# Nanobody design against ribosome hibernation promoting factor

The target is ribosome hibernation promoting factor from Candidatus Kryptonia.

Target sequence: MAVRITGHHVEMTEQIKNYIEKEVTRLDKFFNGIIDVEVILRQDTKHNHLKEVGIMVKVYEHKLTAKATDQDILKAFDKSLTKVEKQLIKFKDKLKSHR

Starting nanobody, numbered sequentially rather than by an antibody scheme: QVQLVESGGGLVQAGGSLRLSCAASGRTSDISAMGWFRQAPGKEREFVAAIDLIFEITYYADSVKGRFTISRDNAKNTVYLQMNSLKPEDTAVYYCAADEVFLPSTSSSDWDYWGQGTQVTVSS

This is the structural model for those sequences.
Amino acid sequence: MAVRITGHHVEMTEQIKNYIEKEVTRLDKFFNGIIDVEVILRQDTKHNHLKEVGIMVKVYEHKLTAKATDQDILKAFDKSLTKVEKQLIKFKDKLKSHR
Amino acid sequence: QVQLVESGGGLVQAGGSLRLSCAASGRTSDISAMGWFRQAPGKEREFVAAIDLIFEITYYADSVKGRFTISRDNAKNTVYLQMNSLKPEDTAVYYCAADEVFLPSTSSSDWDYWGQGTQVTVSS
């Protein structure tokens, strides 16, 4: 699993990078077919007090994406990660239904 | 809550072009993707195109690849469907859809929010 983290107009401390990498690596607990994860961190252009986090997960030939916002960048990340986790569970269930 | 408003439908000759617009309003900060479905009379609603609002990854049904282009206005929560080389088979009500988590799926049941639809009629 390859992980890429990109920041646009946000502070990218080593603490933030390490937290995100650790939490993203735990996605393997839900699905072992994950190839790539991309995380984009940015300032919300419409609301300058909000941060936006997008997560893309490549699993087999599919790409799952989610985003969330919060005043706190790590809370925005946690929200976005929770959304992706729910979709990974749904995706796994669809594969098991003999489709 | 998210509201979707489509516009740009109408009557056009075969071979012609139309551009559909869908404006999203309300609690749009959590919307990750927008897309288009269509439904002809007596048929099931079918996937047309989708775009991811962060990574701008696009997806198309095979029947429209090369003819239709989905895009977004980066400054607004608005997506467009440019429809070129229109055929009578493209006649349908076109629905805008939005989703909080984008799993690339052609199933309408995986999309959270829907517009009211706009009629596109292609005359032969």
């Amino acid at each position: 699993m390859a992980v890429r983290i990109t920041g646009h107009h946000v502070e990218m401390t080593e603490q933030i990078k390490n937290y995100i990498e650790k939490e993203v690596t735990r996605l393997d607990k839900f699905f072992n077919g994950i190839i790539d994860v991309e995380v984009i961190l940015r300032q919300d252009t419409k609301h300058n007090h909000l941060k936006e986090v997008g997560i893309m997960v490549k699993v087999y030939e599919h790409k799952l994406t989610a985003k969330a916002t919060d005043q706190d960048i790590l809370k925005a990340f946690d929200k976005s990660l929770t959304k992706v986790e729910k979709q990974l569970i749904k995706f796994k269930d669809k594969l098991k239904s003999h489709r | 809550q998210v509201q979707l408003v489509e516009s740009g439908g109408g009557l056009v000759q075969a071979g012609g072009s139309l551009r559909l617009s869908c404006a999203a309003s309300g609690r749009t900060s959590d919307i990750s993707a927008m897309g288009w479905f269509r439904q002809a009379p007596g048929k099931e609603r079918e996937f047309v195109a989708a775009i991811d609002l962060i990574f701008e990854i696009t997806y198309y049904a095979d029947s429209v690849k090369g003819r239709f282009t989905i895009s977004r206005d980066n400054a607004k929560n608005t997506v467009y469907l440019q429809m070129n080389s229109l055929k009578p088979e493209d006649t349908a009500v076109y629905y805008c859809a939005a989703d909080e988590v984008f799993l690339p799926s052609t199933s309408s049941s995986d999309w959270d929010y829907w517009g009211q639809g706009t009629q596109v009629t292609v005359s032969s």

All structures and binding outcomes described here are computed, not measured.

Round 1. Introducing S29F into the binder leaves its predicted affinity about the same. In CDR1, Ser29 only grazes target Lys67 and Thr69. Phe29 rests against target His47, Leu50 and Thr69, and its backbone hydrogen-bonds to Lys67. The extra contact brings no clear benefit, so the starting design remains the parent, the best design so far, on which the next swap is made.

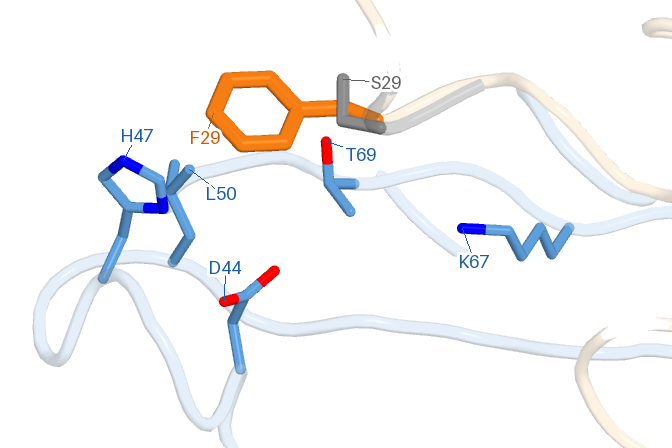
S29F, with the old side chain gray, the new one orange, and target Asp44, His47, Leu50, Lys67 and Thr69 blue. Each close-up shows one of several predicted models, with close polar atoms joined by dashes; some don't hold up in repeat predictions, and the text doesn't count them.

Round 2. Where D30Q/F102S is made, the binder's predicted affinity slips. In the parent, CDR1 Asp30 forms a salt bridge with target Lys83, and CDR3 Phe102 pairs its backbone with that of target Thr65. Neutral glutamine cannot keep the salt bridge, but the variant has no reliable pose, and either swap could be responsible. Both are dropped.

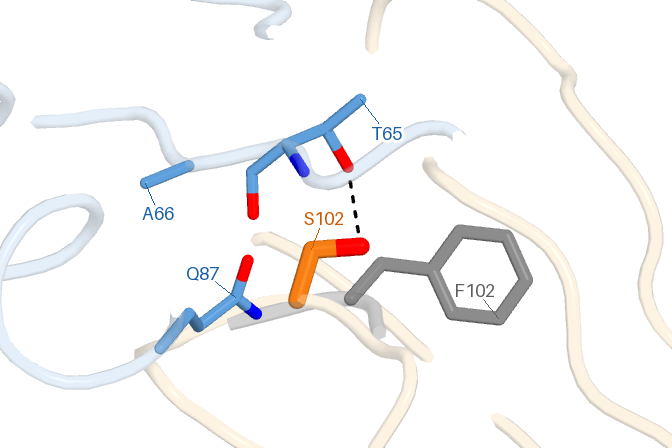
F102S beside target Thr65, Ala66 and Gln87.

Round 3. When D30E/E100K is introduced, the modelled complex is weaker, and the parent stays. Binder Asp30 pairs with target Lys83, which CDR3 Glu100 also brushes. Lys100 might repel that lysine, or the longer Glu30 might fit it poorly, but no dependable structure emerges to settle the matter.

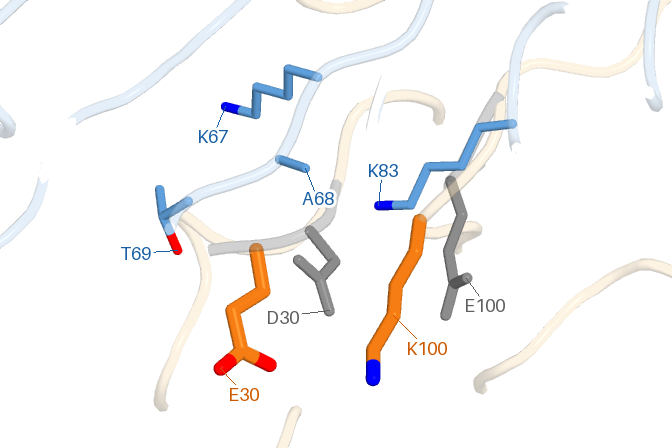
D30E/E100K near target Lys67, Ala68, Thr69 and Lys83.

Round 4. With V101E/P104V, the binder is predicted to hold the target about as firmly. In CDR3, Val101 lies against target Ala66, Lys83 and Gln87, and Pro104 against target Lys63. The variant's placement is uncertain, so this is weak evidence that position 101 accepts a charge. Neither swap is kept.

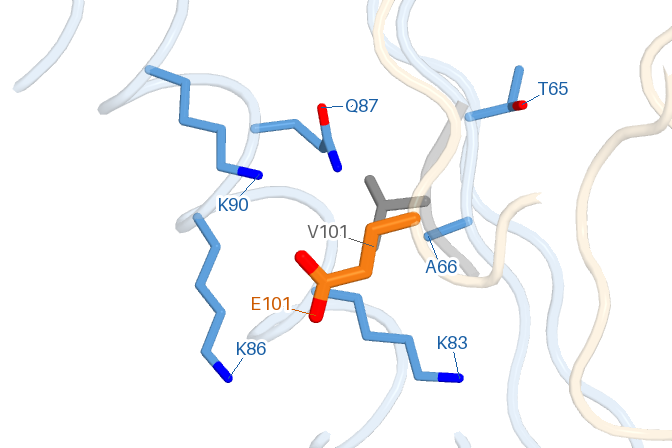
V101E among target Ala66, Lys83, Lys86, Gln87 and Lys90.

Round 5. Introducing P104V alone roughly maintains the computed affinity. Unlike proline, valine has a backbone NH to donate, and Val104 makes a backbone hydrogen bond with target Lys63 while still packing against it. Elsewhere, binder Ile54 gains contact with target Gly54, and binder Asp30 loses its backbone bond to target Lys83. These changes may cancel, and the parent is unchanged.

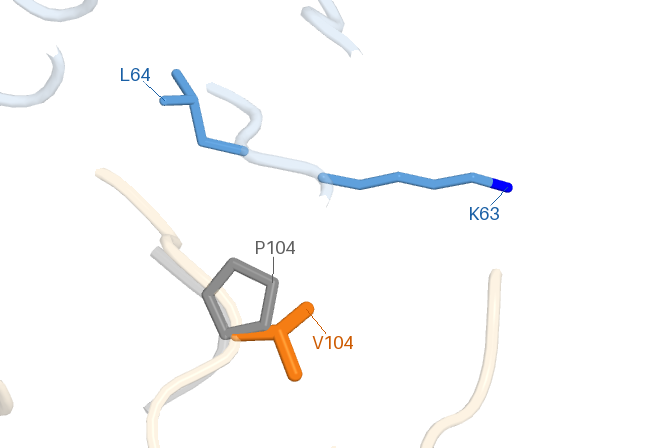
P104V beside target Lys63 and Leu64.

Round 6. Where I54E is made, predicted affinity falls, and the swap is discarded. Ile54, in CDR2, packs against target Glu52 and Lys67. The variant cannot be placed with confidence, but exchanging a hydrophobic side chain for a negative charge near the target's Glu52 plausibly costs more than any attraction to its Lys67 returns.

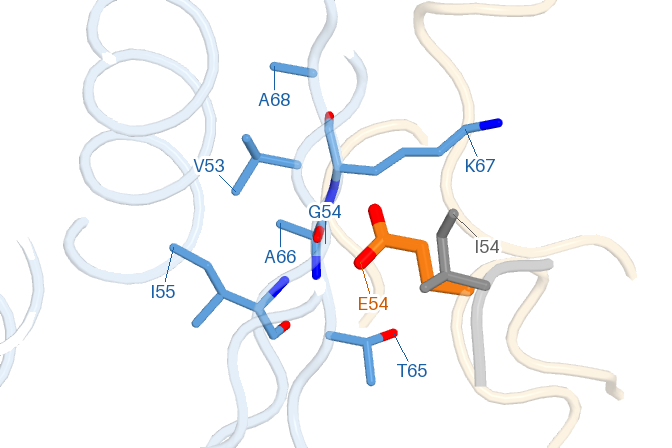
I54E laid onto the parent's pose, near target Val53, Gly54, Ala66 and Lys67.

Round 7. When P104S is introduced, the predicted complex is tighter, and this variant becomes the parent. Pro104 only packed against target Lys63. Ser104 keeps that contact, pairs backbone to backbone, and also bonds its hydroxyl to the lysine's backbone. Valine made the backbone pairing without a gain, so the small polar side chain probably makes the difference. Other contacts shift too: binder Ser32 gains a bond to the backbone of target Thr65, while binder Leu103 leaves target Leu64.

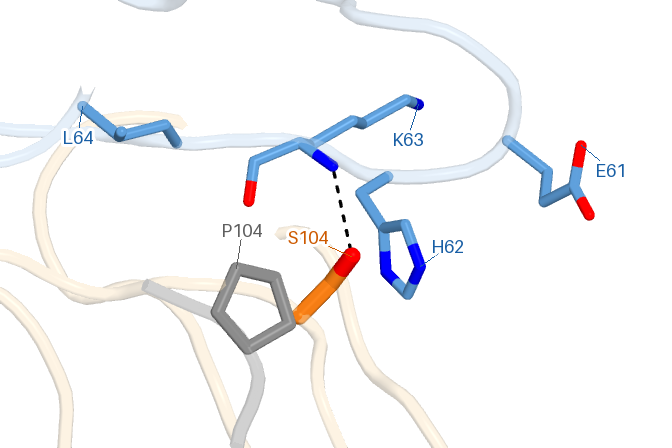
P104S beside target Glu61, His62, Lys63 and Leu64.

Round 8. With F102R/L103F, the binder is expected to hold the target far less firmly. In the parent's CDR3, Phe102 pairs with the backbone of target Thr65, and Leu103 sits against target His62 and Phe91. A new charge beside a bulkier ring may disturb this stretch, but no trustworthy pose shows how. The pair is rejected.

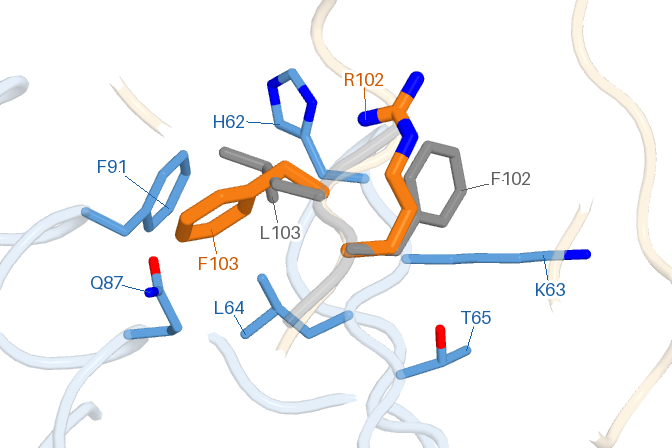
F102R/L103F near target His62, Leu64, Thr65 and Phe91.

Round 9. Introducing S29F into the current parent leaves predicted affinity about level. Binder Ser29 scarcely reaches target Lys67, whereas Phe29 bonds to it through the backbone. This time the ring finds no steady packing. Phenylalanine offers no clear advantage in either background, and serine stays.

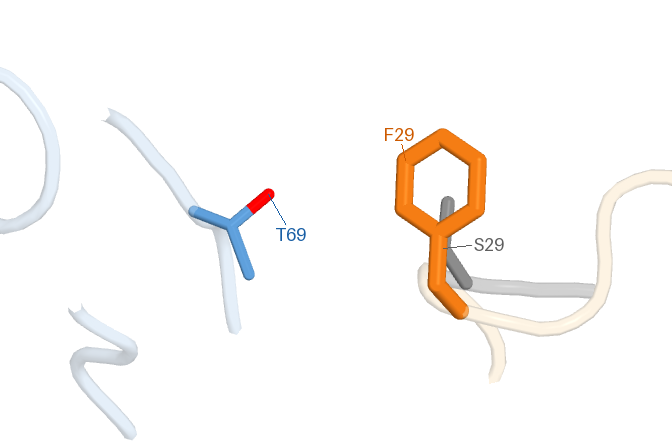
S29F beside target Thr69.

Round 10. Where F102S is made alone, computed affinity drops sharply, so Phe102 is retained. Ser102 preserves the backbone bond with target Thr65. Nearby, binder Val101 loses target Leu64 and Ala66, binder Leu103 moves from target His62 to Leu64, and binder Ser104 gains a bond to His62. These mixed changes do not readily explain so large a loss. The ring may support the shape of CDR3.

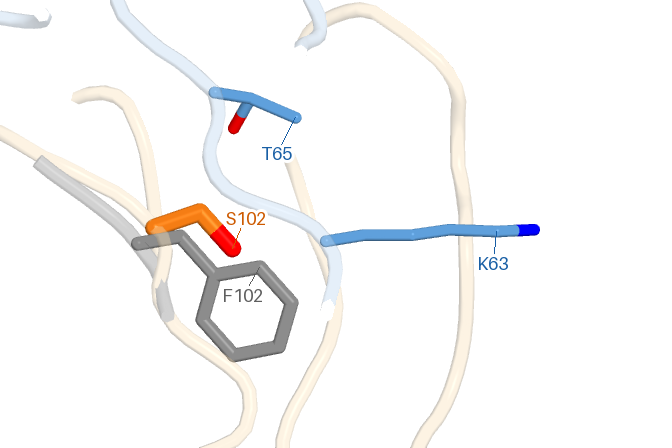
F102S beside target Lys63 and Thr65.

Round 11. When D52T/L103H is introduced, the modelled complex is about as tight as before. In CDR2, Asp52 packs against target Thr65, which Thr52 merely skims. In CDR3, His103 contacts target Leu64 in place of the leucine's partners, His62 and Phe91. Binder Ile54 gains target Ile40, and framework Ala75 gains a backbone bond to target Lys46, perhaps offsetting lost packing. The parent stands.

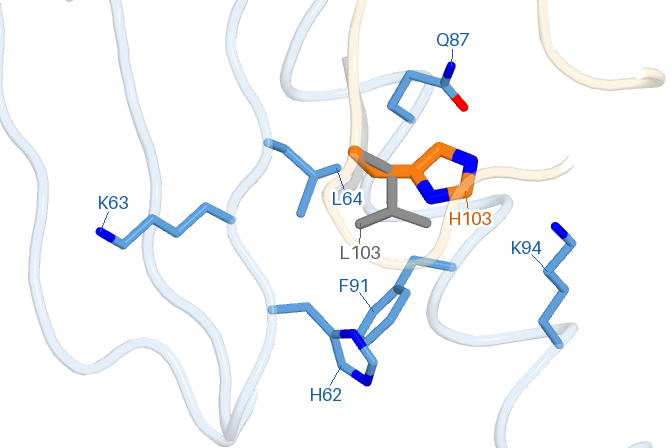
L103H among target His62, Leu64, Gln87, Phe91 and Lys94.

Round 12. With I54M/S105I, the binder is predicted to hold the target more firmly, and both swaps are carried forward. Binder Ile54 lay against target Gly54, Ala66 and Lys67. The longer, flexible methionine spreads across target Ile40, Arg42, Glu52, Gly54 and Lys67. In CDR3, Ser105 hardly met target His62, whereas Ile105 packs against His62, Phe91 and Lys94. Binder Asp30 also gains hydrogen bonds to target Thr69. Both swaps plausibly bury more nonpolar surface, though their contributions cannot be separated.

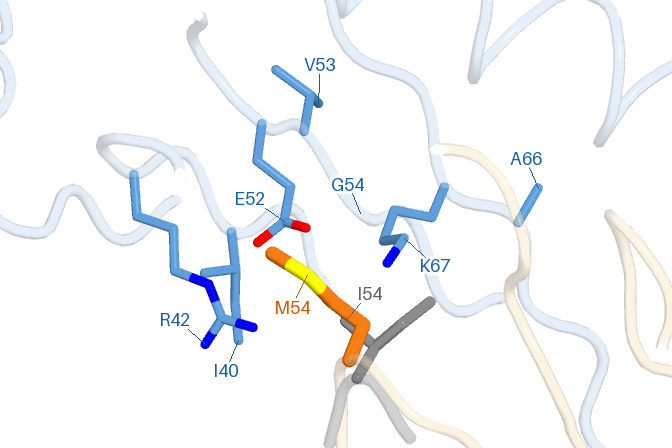
I54M among target Ile40, Arg42, Glu52, Gly54 and Lys67.

Round 13. Introducing A33I/V101A raises the binder's predicted affinity, giving a new parent. Position 33, in CDR1, has no steady target contact before or after. Binder Val101 touched target Lys83 and Gln87, while Ala101 touches Ala66 and Gln87. Binder Glu100 now pairs backbones with target Lys67, binder Leu103 reaches target Lys90, and binder Met54 adds target Val53. The smaller alanine may let CDR3 settle closer, although Ile33 could also act from within the nanobody.

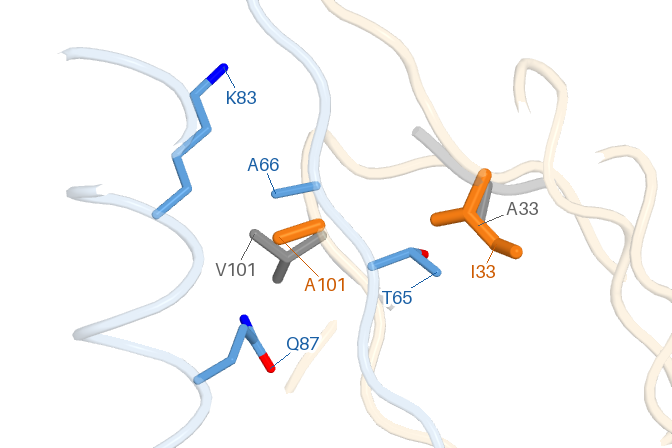
A33I/V101A, with target Thr65, Ala66, Lys83 and Gln87.

Round 14. Where A101S/I105S is made, expected affinity declines, and the parent is kept. Binder Ser101 retains alanine's contacts and adds a hydrogen bond to target Gln87. Binder Ser105, however, gives up isoleucine's hold on target Phe91 and Lys94 and only brushes His62. Binder Leu103 loses target Lys90 and Lys94, and binder Glu100 loses its backbone bond with target Lys67. Reduced hydrophobic packing is a likely cause, though neither swap is isolated.

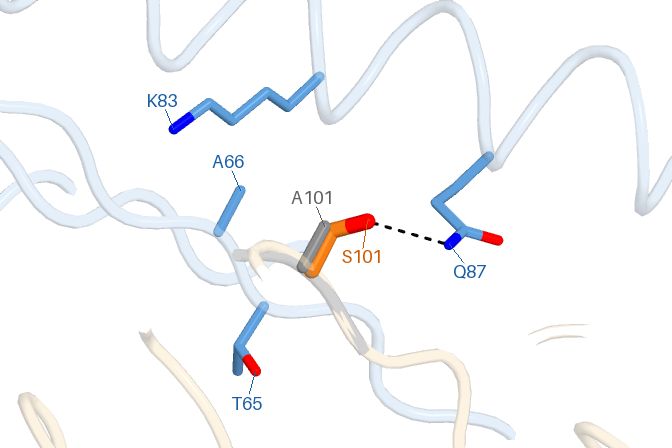
A101S near target Thr65, Ala66, Lys83 and Gln87.

Round 15. When I31T/A101S is introduced, the predicted complex is much weaker, and both swaps are dropped. In CDR1, Thr31 keeps isoleucine's backbone bond to target Lys67. Binder Ser101 still meets target Gln87 but loses Ala66, and binder Glu100 loses its backbone bond with target Lys67 and its packing against Lys83. Both swaps put hydroxyls in place of nonpolar groups, which may unsettle the loops.

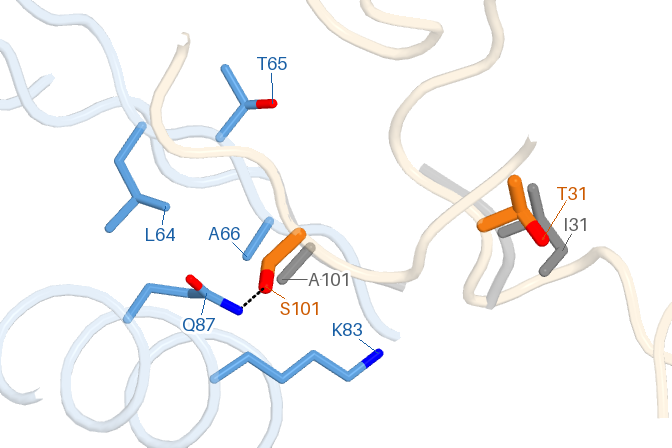
I31T/A101S, with target Leu64, Ala66, Lys83 and Gln87.

Round 16. With A101V/S104V, the binder's modelled hold on the target is far looser, so the parent remains. Binder Val101 adds contact with target Leu64 and Lys83. Binder Val104, though, loses serine's hydrogen bonds to target His62 and Lys63 and only grazes Phe91. Binder Glu100 again loses its pairing with target Lys67, and binder Leu103 leaves target Lys90 and Lys94. The added packing apparently cannot make up for these losses.

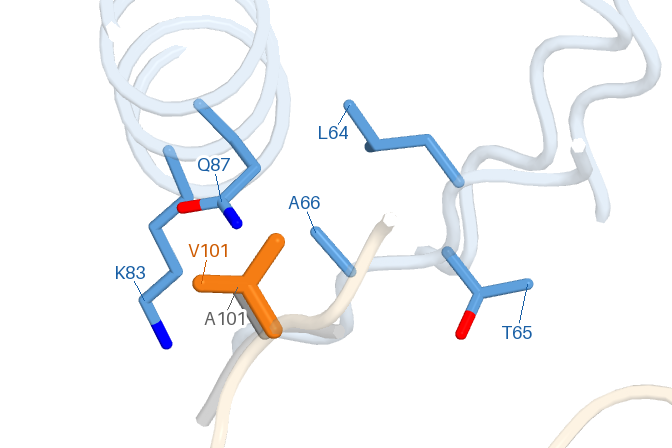
A101V near target Leu64, Ala66, Lys83 and Gln87.

Round 17. Introducing Y59D/F102R greatly lowers predicted affinity, and neither swap is kept. In CDR2, Tyr59 lightly touches target Lys63 and Thr65, while Asp59 makes no steady contact. Binder Arg102 keeps the backbone bond with target Thr65, yet binder Glu100 loses target Lys67, and binder Leu103 loses target Lys90 and Lys94. This fits a shaping role for Phe102, although Y59D may contribute.

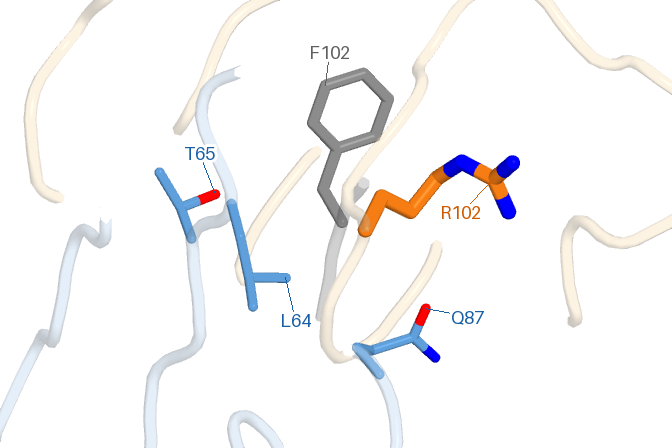
F102R beside target Leu64, Thr65 and Gln87.

The best design overall comes from round 13. It carries A33I/I54M/V101A/P104S/S105I and is predicted to bind far better than the starting nanobody, with a confidently modelled interface.

Final sequence: QVQLVESGGGLVQAGGSLRLSCAASGRTSDISIMGWFRQAPGKEREFVAAIDLMFEITYYADSVKGRFTISRDNAKNTVYLQMNSLKPEDTAVYYCAADEAFLSITSSSDWDYWGQGTQVTVSS

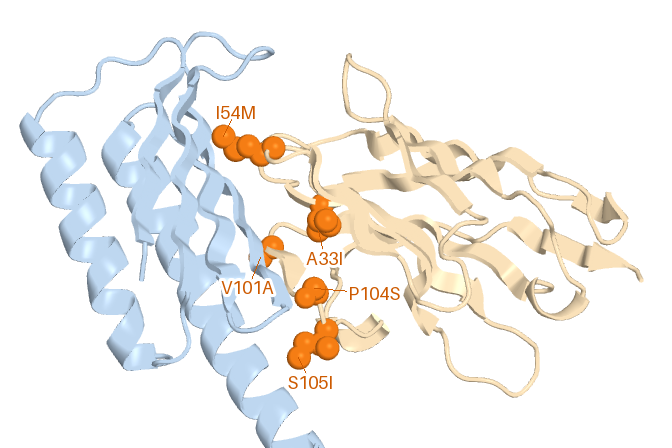
The final complex, with the target pale blue, the binder pale orange and the side chains that differ from the start as orange spheres.

The predictions favor a binder that lays CDR3 along the target's strand, pairing the backbones of binder Glu100, Phe102 and Ser104 with target Lys67, Thr65 and Lys63. Single swaps support serine at 104 and phenylalanine at 102, even though that ring makes no steady target contact. Paired swaps support a small alanine at 101 together with Ile33, and hydrophobic side chains at 54 and 105. Binder Met54 and Phe55 cover the target's sheet around Ile40 and Gly54, while binder Leu103 and Ile105 meet its helix at Phe91 and Lys94. Acidic side chains complete the interface, with binder Asp30 and Glu100 pairing with target Lys83, and binder Asp110 with target Lys90 and Lys94.

In the binder, the predictions disfavor replacing Phe102 or placing glutamate at 54. Less certainly, because the swaps came in pairs, they disfavor changing Asp30, lysine at 100, polar residues at 31, 101 or 105, and giving up Ser104. Extra contact alone, as with phenylalanine at 29, need not improve predicted binding.